# Variants of a minibinder against TsaE

Target, the tRNA threonylcarbamoyladenosine biosynthesis protein TsaE from Pseudomonadota: MTKLIGEAATLEFAAKLAKFCQPPLNIHLQGELGSGKTTFARGFINKLGYSGNVKSPTFTLVETYDLESARLYHFDLYRLKDPLELEYIGIRDLVGEVDVMCLIEWPERGGAGLPEADLVISLEYHGESRDVDYQANSTKGQMIIDKL

Starting design, a 92-residue minibinder: MDLEKMTKEIFFFPAGKPKNGIQRYLFNFILKSGYHLRVIVLYNKKKEEVEILYASLFKEDEDARIRLNLSKKDSEELKRVVKKVIIKDLNQ

In silico complex, binder last:
């Protein structure tokens, strides 16, 4: 468990993690509303080469980023009410593509249709700081964590 | 149904890479009523045909989501609008 003080620390942690990430990769972001998931996503995606603003795609379900070495799908499942939407969008095919990275907020809303993560990042708000935990669910995820 | 007149804004993106000339898309129609129409389609580029895989209607701040069983008329209108948007995007 690591403490992150302020927005800048969250951005820096996300950037540090991104430095070791290569496609294919599936990352789940867990945490309550306001826990810093969007700040993390911004730091991660910006480090991978996107220079614009990053916001959670809460209404659109997913936002795509065509980066130099990968296509990144940033999902926000907060408003996902029917898990069959993930099946129809073909999320299993997306997650398996060799040049694809997925960053999924609110993964618990995805149900059985959501592919397993390589890496789970959990953020918990504590006033002016956040606790971050990370867990590998694959050999690739473990290799990334070992480099932090 | 006059979907174009009912719609305030459309967000859409291709989902994944095309396979055998077929591209999956997700569409979000933000309606003037405050409802969102979410549609998942397959677009066949060679035939210029749209197949609707999933459609649902929901409103922000409500728990209910209504999966739609579209009439033939409504389905054809939705396909027409989706196709128009996709073709315009591809010609850019």
């Amino acid at each position: 468990m690591t403490k992150l003080i302020g927005e800048a620390a969250t951005l820096e942690f996300a950037a540090k993690l991104a430095k070791f990430c290569q496609p294919p990769l599936n990352i789940h972001l867990q945490g309550e509303l306001g826990s810093g998931k969007t700040t993390f996503a911004r730091g991660f995606i910006n480090k991978l080469g996107y220079s614009g603003n990053v916001k959670s795609p809460t209404f659109t379900l997913v936002e795509t980023y065509d980066l130099e070495s990968a296509r990144l799908y940033h999902f926000d499942l907060y408003r996902l009410k029917d898990p069959l939407e993930l099946e129809y969008i073909g999320i299993r095919d997306l997650v398996g593509e060799v040049d694809v990275m997925c960053l999924i907020e609110w993964p618990e809303r995805g149900g059985a249709g959501l592919p397993e993560a390589d890496l789970v990042i959990s953020l918990e708000y504590h006033g002016e700081s956040r606790d971050v935990d990370y867990q590998a669910n694959s050999t690739k995820g473990q290799m990334i964590i070992d480099k932090l | 149904m006059d979907l174009e007149k009912m719609t305030k804004e459309i967000f859409f993106f291709p989902a994944g890479k095309p396979k055998n000339g077929i591209q999956r898309y997700l569409f979000n129609f933000i309606l003037k009523s405050g409802y969102h129409l979410r549609v998942i389609v397959l677009y066949n580029k060679k035939k210029e045909e749209v197949e609707i895989l999933y459609a649902s209607l929901f409103k922000e701040d409500e728990d209910a989501r209504i999966r739609l069983n579209l009439s033939k008329k409504d389905s054809e209108e939705l396909k027409r609008v989706v196709k128009k948007v996709i073709i315009k995007d591809l010609n850019q």

The site on TsaE included a loop carrying F59, T60 and L61, strand residues V62, T64 and Y73, and a helical patch formed by E85, Y88 and I89. Charged target residues, including R79, K81, D82, E97 and D99, lay in loops. The binder faced this surface with five strands and their connecting loops.

All structures and binding outcomes described here were predicted computationally, and none was measured. Each variant was made from the best design so far, called the parent sequence, and compared with it.

## 1. I40R and D61Q

Binder I40, on strand 3, rested against target E85, Y88 and I89, while loop residue D61 only grazed target R79. In the I40R/D61Q variant, predicted recognition of the target was far poorer than in the parent sequence. No reliable pose emerged. A long, charged side chain probably suited the largely hydrophobic patch badly, although D61Q was not tested separately.

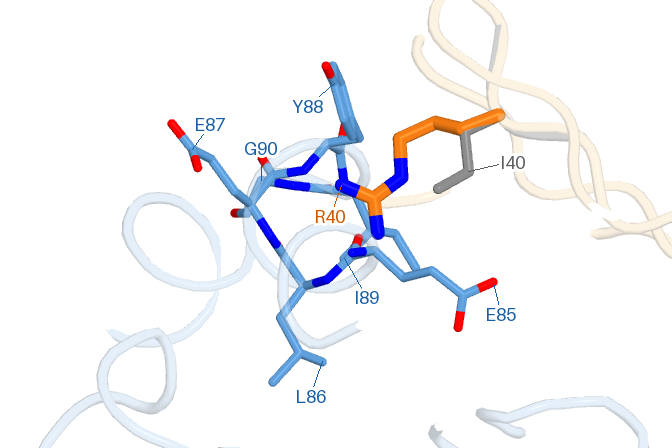
I40R laid onto the parent pose near target E85, Y88 and I89, with the old side chain gray, the new one orange and target residues blue. Dashes in these pictures mark polar contacts in a single prediction; the text goes by what most predictions agree on, which may be fewer bonds.

## 2. P14T and Y54R

Binder P14, on strand 1, brushed target T64 and Y73. Y54, on strand 4, hydrogen-bonded to target D82 and lay against D82, E85 and Y88. Predicted binding with P14T and Y54R worsened, and the binder could not be placed with confidence. Despite the nearby acids, arginine may have been a poor substitute for the aromatic ring, or losing proline may have altered the backbone.

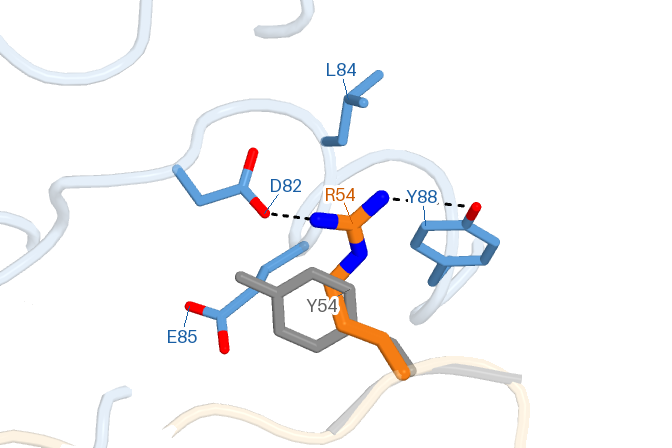
Y54R beside target D82, L84, E85 and Y88.

## 3. G16D and R24M

The backbone of binder loop residue G16 hydrogen-bonded to target Y73. R24, on strand 2, lay along target Y88 to G90 and hydrogen-bonded to the backbone of Y88 and I89. Engineered into the parent sequence, G16D and R24M greatly loosened predicted binding. The pose was uncertain, and either mutation could have disrupted hydrogen bonding to the target.

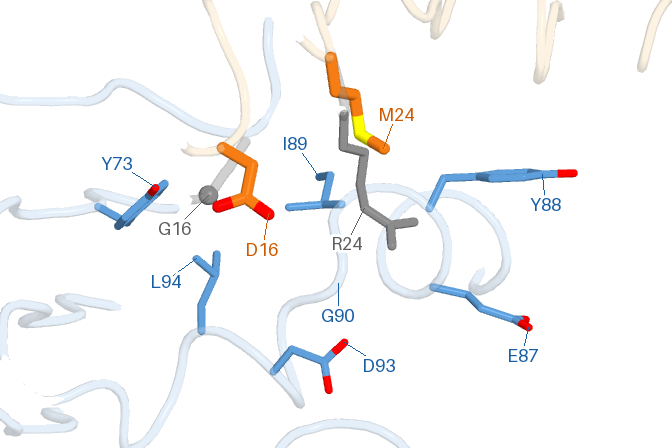
R24M and G16D with target Y73, Y88, I89 and G90.

## 4. Y43F and E60P

Binder Y43, on strand 3, had no consistent target contact, and loop residue E60 leaned on target F59. In the Y43F/E60P variant, modelled recognition was about equal to that of the parent sequence, which was retained. F43 stayed out of the interface and P60 still met F59, suggesting that this contact needed no negative charge.

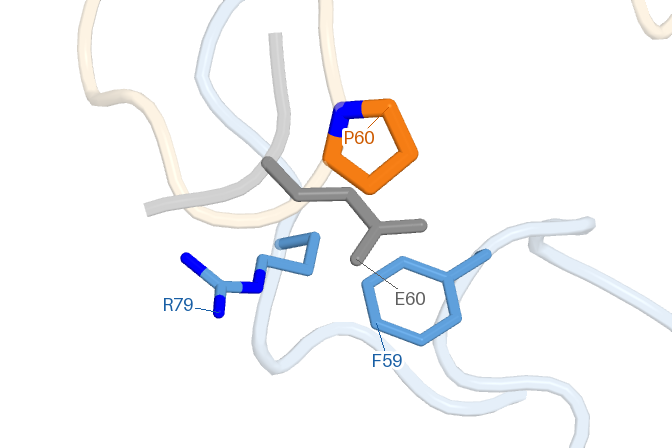
E60P near target F59 and R79.

## 5. F13W and A15R

Binder F13, on strand 1, covered target V62 and T64, and loop residue A15 touched target I89. Computed binding with F13W and A15R worsened sharply, leaving no dependable pose. Tryptophan may have been too bulky, or arginine too large and polar beside I89.

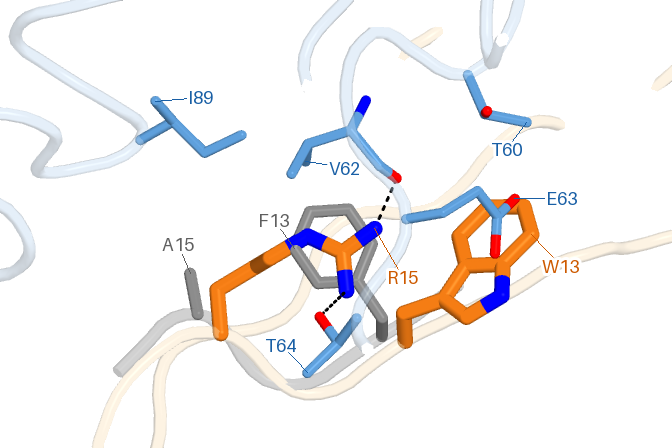
A15R and F13W with target V62, T64 and I89.

## 6. R38I and D63W

Binder R38, on strand 3, hydrogen-bonded to the target F59 backbone and formed a salt bridge with E85. D63, on strand 5, paired with target K81. Introduced together, R38I and D63W roughly preserved predicted binding and were not carried forward.

I38 touched target T60, while W63 lay against target R79 and made a backbone hydrogen bond to it. Binder F11, A15 and L26 lost contacts, but binder P14 gained a backbone hydrogen bond to target R71 and R24 a salt bridge to target D93. The gains plausibly offset the losses.

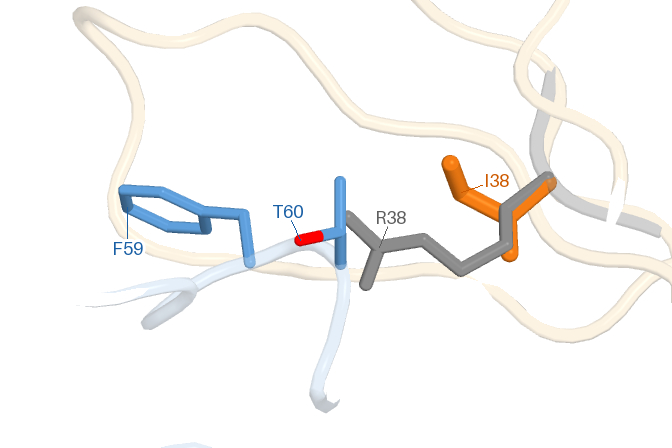
R38I near target F59 and T60, with the old binder laid onto the new pose.

## 7. E60N

Binder E60 sat against target F59. In the E60N variant, predicted recognition was similar to that of the parent sequence, which stayed in place. N60 only skimmed target R79. Binder K17 gained a backbone hydrogen bond to target E97, and binder R65 lost its salt bridge to target E85. The F59 contact at this position appeared dispensable.

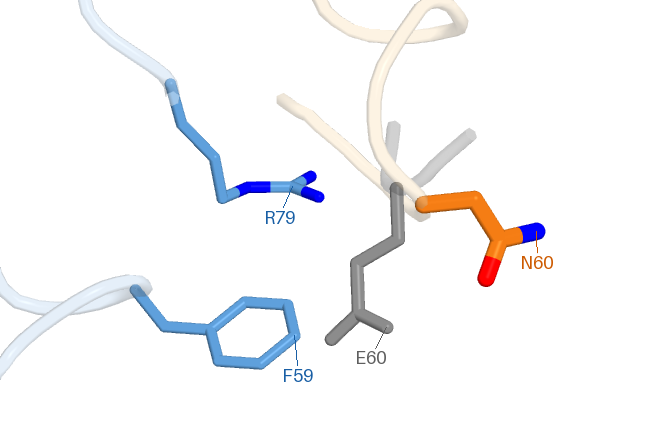
E60N beside target F59 and R79.

## 8. F13I

The ring of binder F13 lay over target strand residues V62 and T64. Predicted binding with F13I improved, and this variant became the parent sequence. I13 kept those contacts and also reached target Y73. A compact, β-branched side chain probably fitted this surface better, and isoleucine is also well suited to a strand.

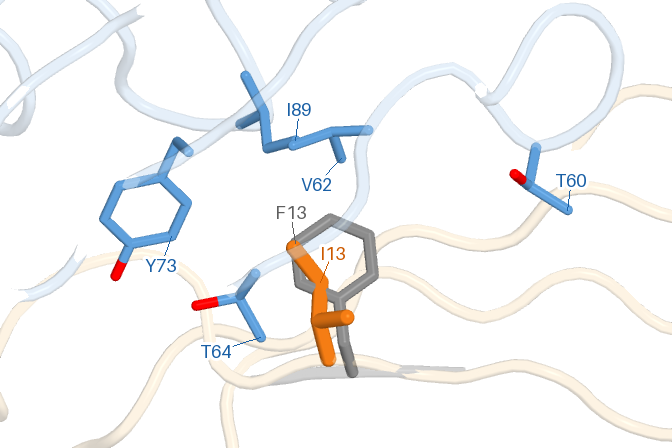
F13I among target V62, T64 and Y73.

## 9. I40N and F58Y

Binder I40 contacted target E85 and Y88, while F58, on strand 4, scarcely reached target F59. Built into the parent sequence, I40N and F58Y severely loosened modelled binding. No trustworthy pose was obtained. As in variant 1, a polar replacement for I40 was the likelier cause, though it was not isolated.

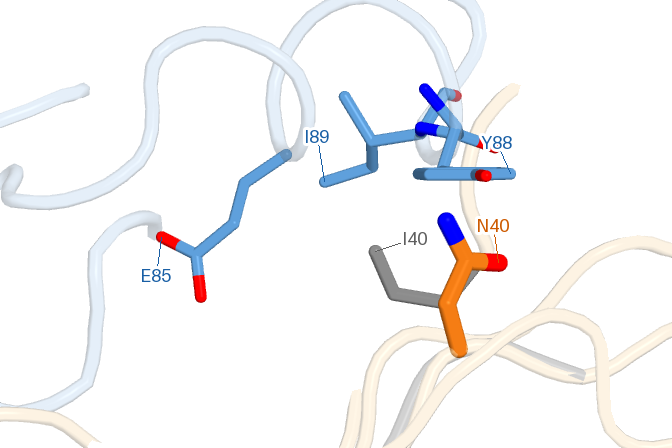
I40N laid onto the parent pose beside target E85, Y88 and I89.

## 10. L26K

Binder L26, on strand 2, nestled against target L61 and I89. In the L26K variant, computed recognition was far poorer than in the parent sequence, and the binder's placement was uncertain. Burying a charge between these aliphatic target residues would probably cost lysine its hydration with little in return.

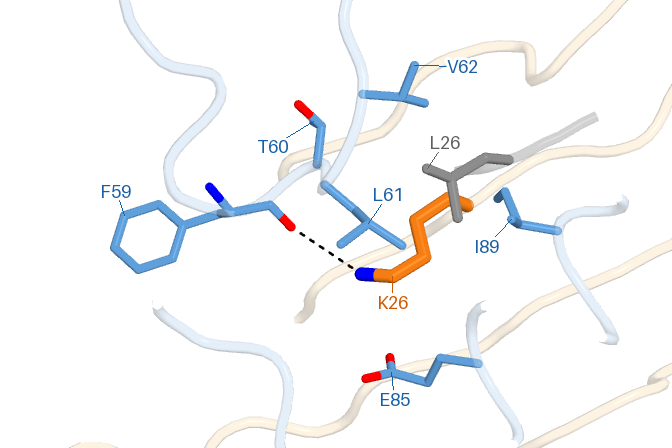
L26K near target T60, L61 and I89.

## 11. R38E and S56T

Binder R38 engaged the target F59 backbone and the charge of E85, which S56, on binder strand 4, touched only lightly. Predicted binding with R38E and S56T worsened.

E38 hydrogen-bonded to target T60 and T56 to target E85, but E38 also sat close to that acid. Binder N28 lost its hold on target T60, and I13 lost target Y73. Since R38 had been replaced without net cost in variant 6, charge repulsion seemed a better explanation than the missing salt bridge alone.

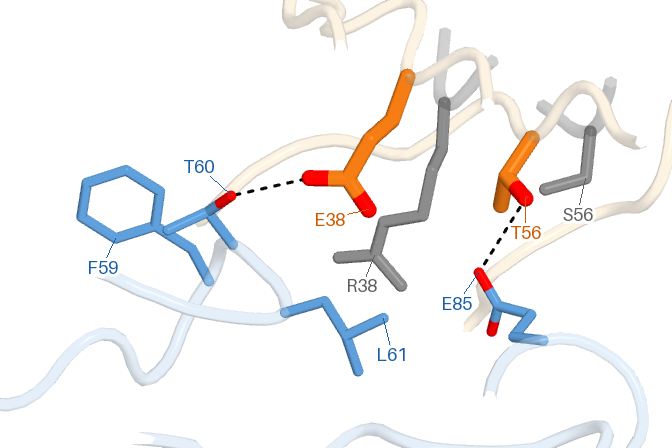
R38E and S56T with target F59, T60 and E85.

## 12. E60D

Binder E60 touched target F59 and, in this parent, made a backbone hydrogen bond to target R79. Engineered into the parent sequence, E60D approximately preserved predicted binding and was not adopted. D60 kept the F59 contact without the hydrogen bond, which apparently mattered little.

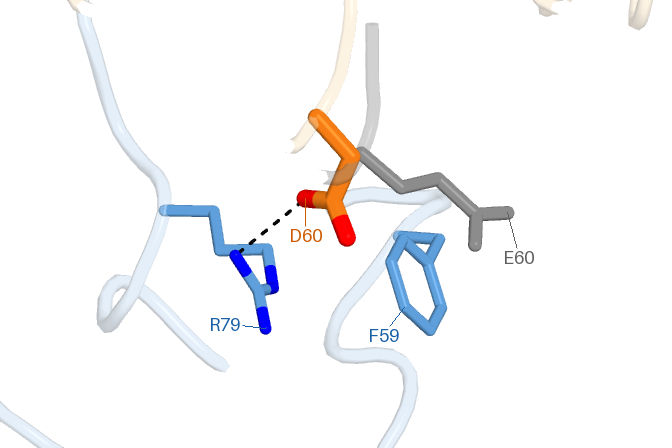
E60D next to target F59 and R79.

## 13. K19R

Binder loop residue K19 formed a salt bridge with target D93. In the K19R variant, modelled recognition roughly matched that of the parent sequence, so lysine was kept. R19 paired with target E97 instead, and binder Y54 gained a hydrogen bond to target E85. Exchanging acidic partners seemed an even trade.

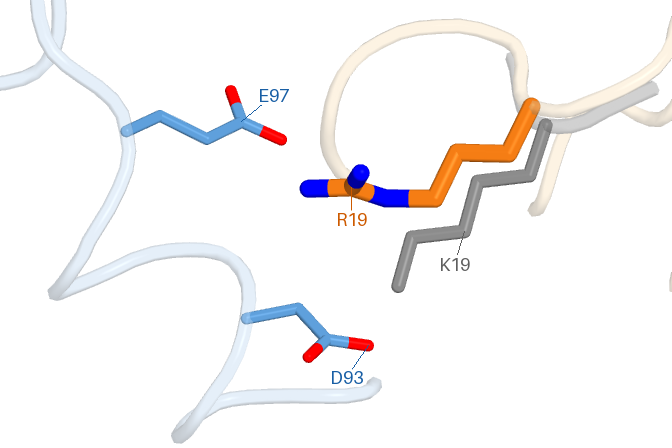
K19R with target D93 and E97.

## 14. I40L and L53I

Binder I40 met target E85 and Y88, and L53, on strand 4, also pressed against Y88. Predicted binding with I40L and L53I worsened greatly, with no reliable pose to explain why. Both mutations conserved size and hydrophobicity, so side-chain branching probably mattered at one or both positions.

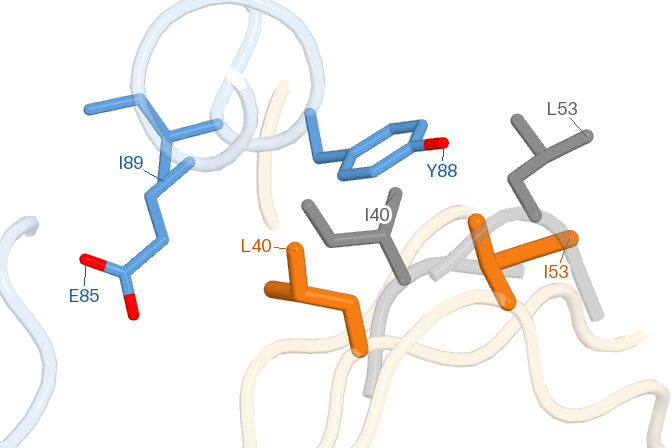
I40L and L53I around target E85, Y88 and I89.

## 15. A15V and E60A

In the binder's loops, A15 touched target I89, while E60 contacted target F59 and made a backbone hydrogen bond to R79. Added to the parent sequence, A15V and E60A tightened predicted binding, and both were carried forward.

V15 reached target L94 as well as I89, A60 still met F59, and binder R24 gained a hydrogen bond to the I89 backbone. Earlier changes at position 60 had been neutral, making valine's wider hydrophobic contact a plausible but unisolated cause.

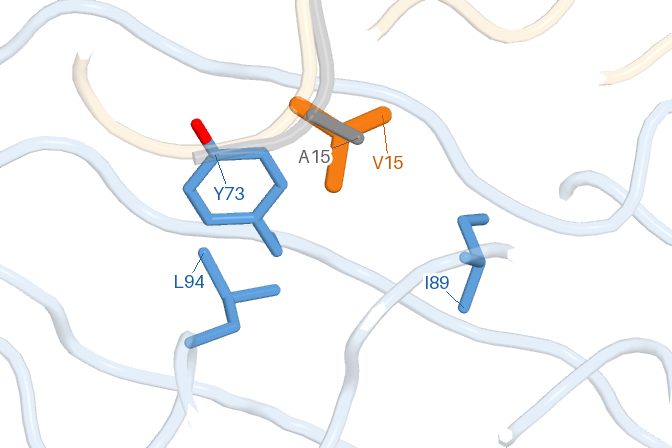
A15V beside target Y73, I89 and L94.

## 16. I40W and L53W

Binder I40 lay against target E85, Y88 and I89, with binder L53 also on Y88. In the I40W/L53W variant, predicted recognition was far poorer than in the parent sequence. The complex could not be modelled confidently. The indole rings probably needed more room than the target helix allowed.

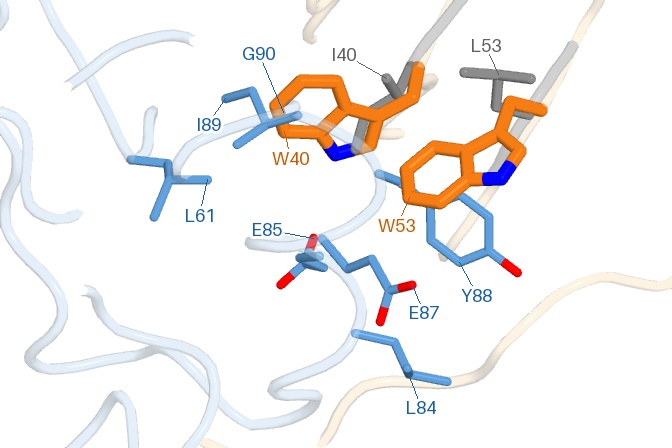
I40W and L53W laid onto the parent pose near target E85, Y88 and I89.

## 17. L26E and A60R

Binder L26 contacted target L61 and I89, and binder A60 touched target F59. Computed binding with L26E and A60R worsened steeply.

E26 sat against target T60, L61 and I89, hydrogen-bonding to the L61 backbone. R60 made hydrogen bonds to target T58, R79 and K81 but brought its positive charge near R79. Binder V15, K17 and K19 lost interactions with target L94, E97 and D93, respectively. A buried charge at position 26, as with L26K, may have outweighed the new bonds, possibly aided by repulsion at position 60.

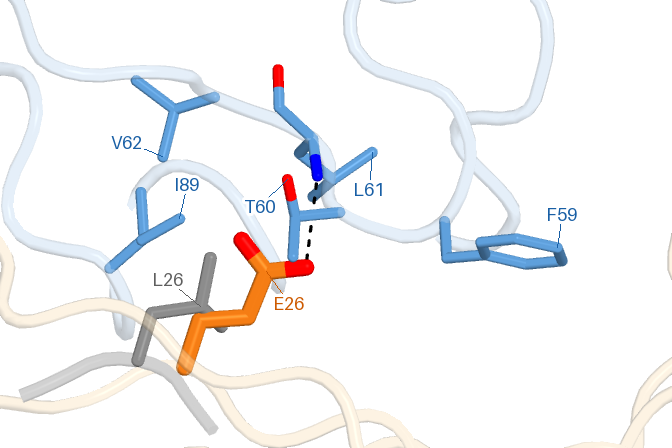
L26E among target T60, L61 and I89.

## 18. R24M

Binder R24 lay across target Y88 and I89 and hydrogen-bonded to their backbone. Engineered alone into the parent sequence, R24M greatly loosened predicted binding.

M24 still touched I89 but could not donate those hydrogen bonds. Binder L26 and I40 lost contact with I89, and K17 lost its bond to target E97. Arginine therefore seemed to seat the binder against the helix. R24M might also have sufficed to explain variant 3, leaving the effect of G16D unknown.

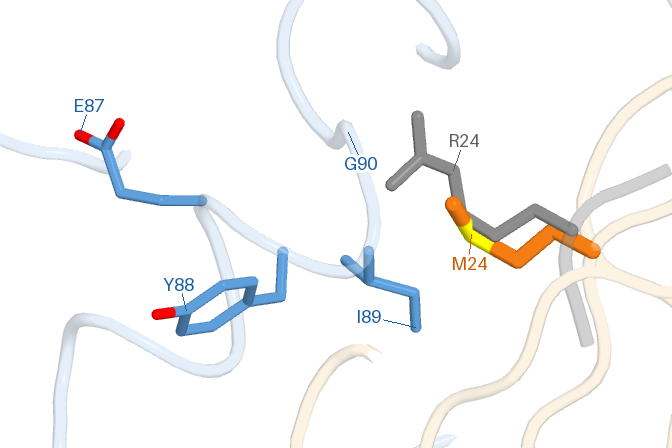
R24M beside target E87, Y88, I89 and G90.

## 19. H36M and R65F

Binder H36, on strand 3, rested on target F59, and R65, on strand 5, formed a salt bridge with target E85. In the H36M/R65F variant, predicted recognition was improved over the parent sequence, and both mutations were kept.

M36 stayed on F59, F65 lay against target K81 and D82, and binder F58 gained contact with target R79. Better nonpolar packing may have more than repaid the lost salt bridge, but neither mutation could be credited separately.

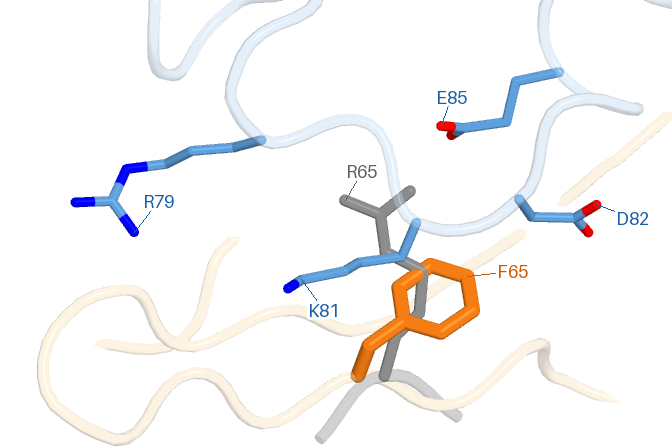
R65F with target R79, K81, D82 and E85.

## The resulting design

Variant 19 was the best overall, carrying F13I, A15V, H36M, E60A and R65F. Its predicted binding was far better than that of the starting design, and its interface was modelled with confidence.

Final sequence: MDLEKMTKEIFFIPVGKPKNGIQRYLFNFILKSGYMLRVIVLYNKKKEEVEILYASLFKADEDAFIRLNLSKKDSEELKRVVKKVIIKDLNQ

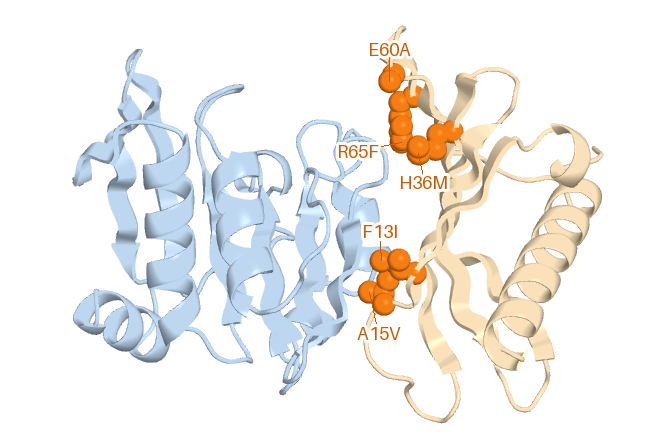
The whole final complex, with the target pale blue, the binder pale orange and side chains that differ from the start as orange spheres.

## What TsaE wants from a binder

The predictions favored closely fitted aliphatic side chains around target Y88 and I89, supplied by binder V15, L26, I40 and L53, with I13 over target V62 and T64. They also favored arginine at binder position 24, where it could hydrogen-bond to the target backbone. Single mutations supported I13, R24 and L26, while the other preferences came from paired changes.

Around this core, the best model kept hydrogen bonds from binder G16, N28, Y54 and R67 to target Y73, T60, D82 and Y88, respectively. Binder K17, R38 and D63 paired with target D99, E85 and K81, although R38 and D63 could be replaced together. Nonpolar M36 and F65 were favored as a pair. Binder position 60 accepted several small or polar residues as well as proline, and position 19 took lysine or arginine.

The predictions argued against charge at binder position 26 and against methionine at 24. With less certainty about the individual mutations, they also disfavored polar, oversized or differently branched residues in the 40/53 pair, bulky replacements at 13 and 15, arginine at 54, and an acid at 38 facing target E85.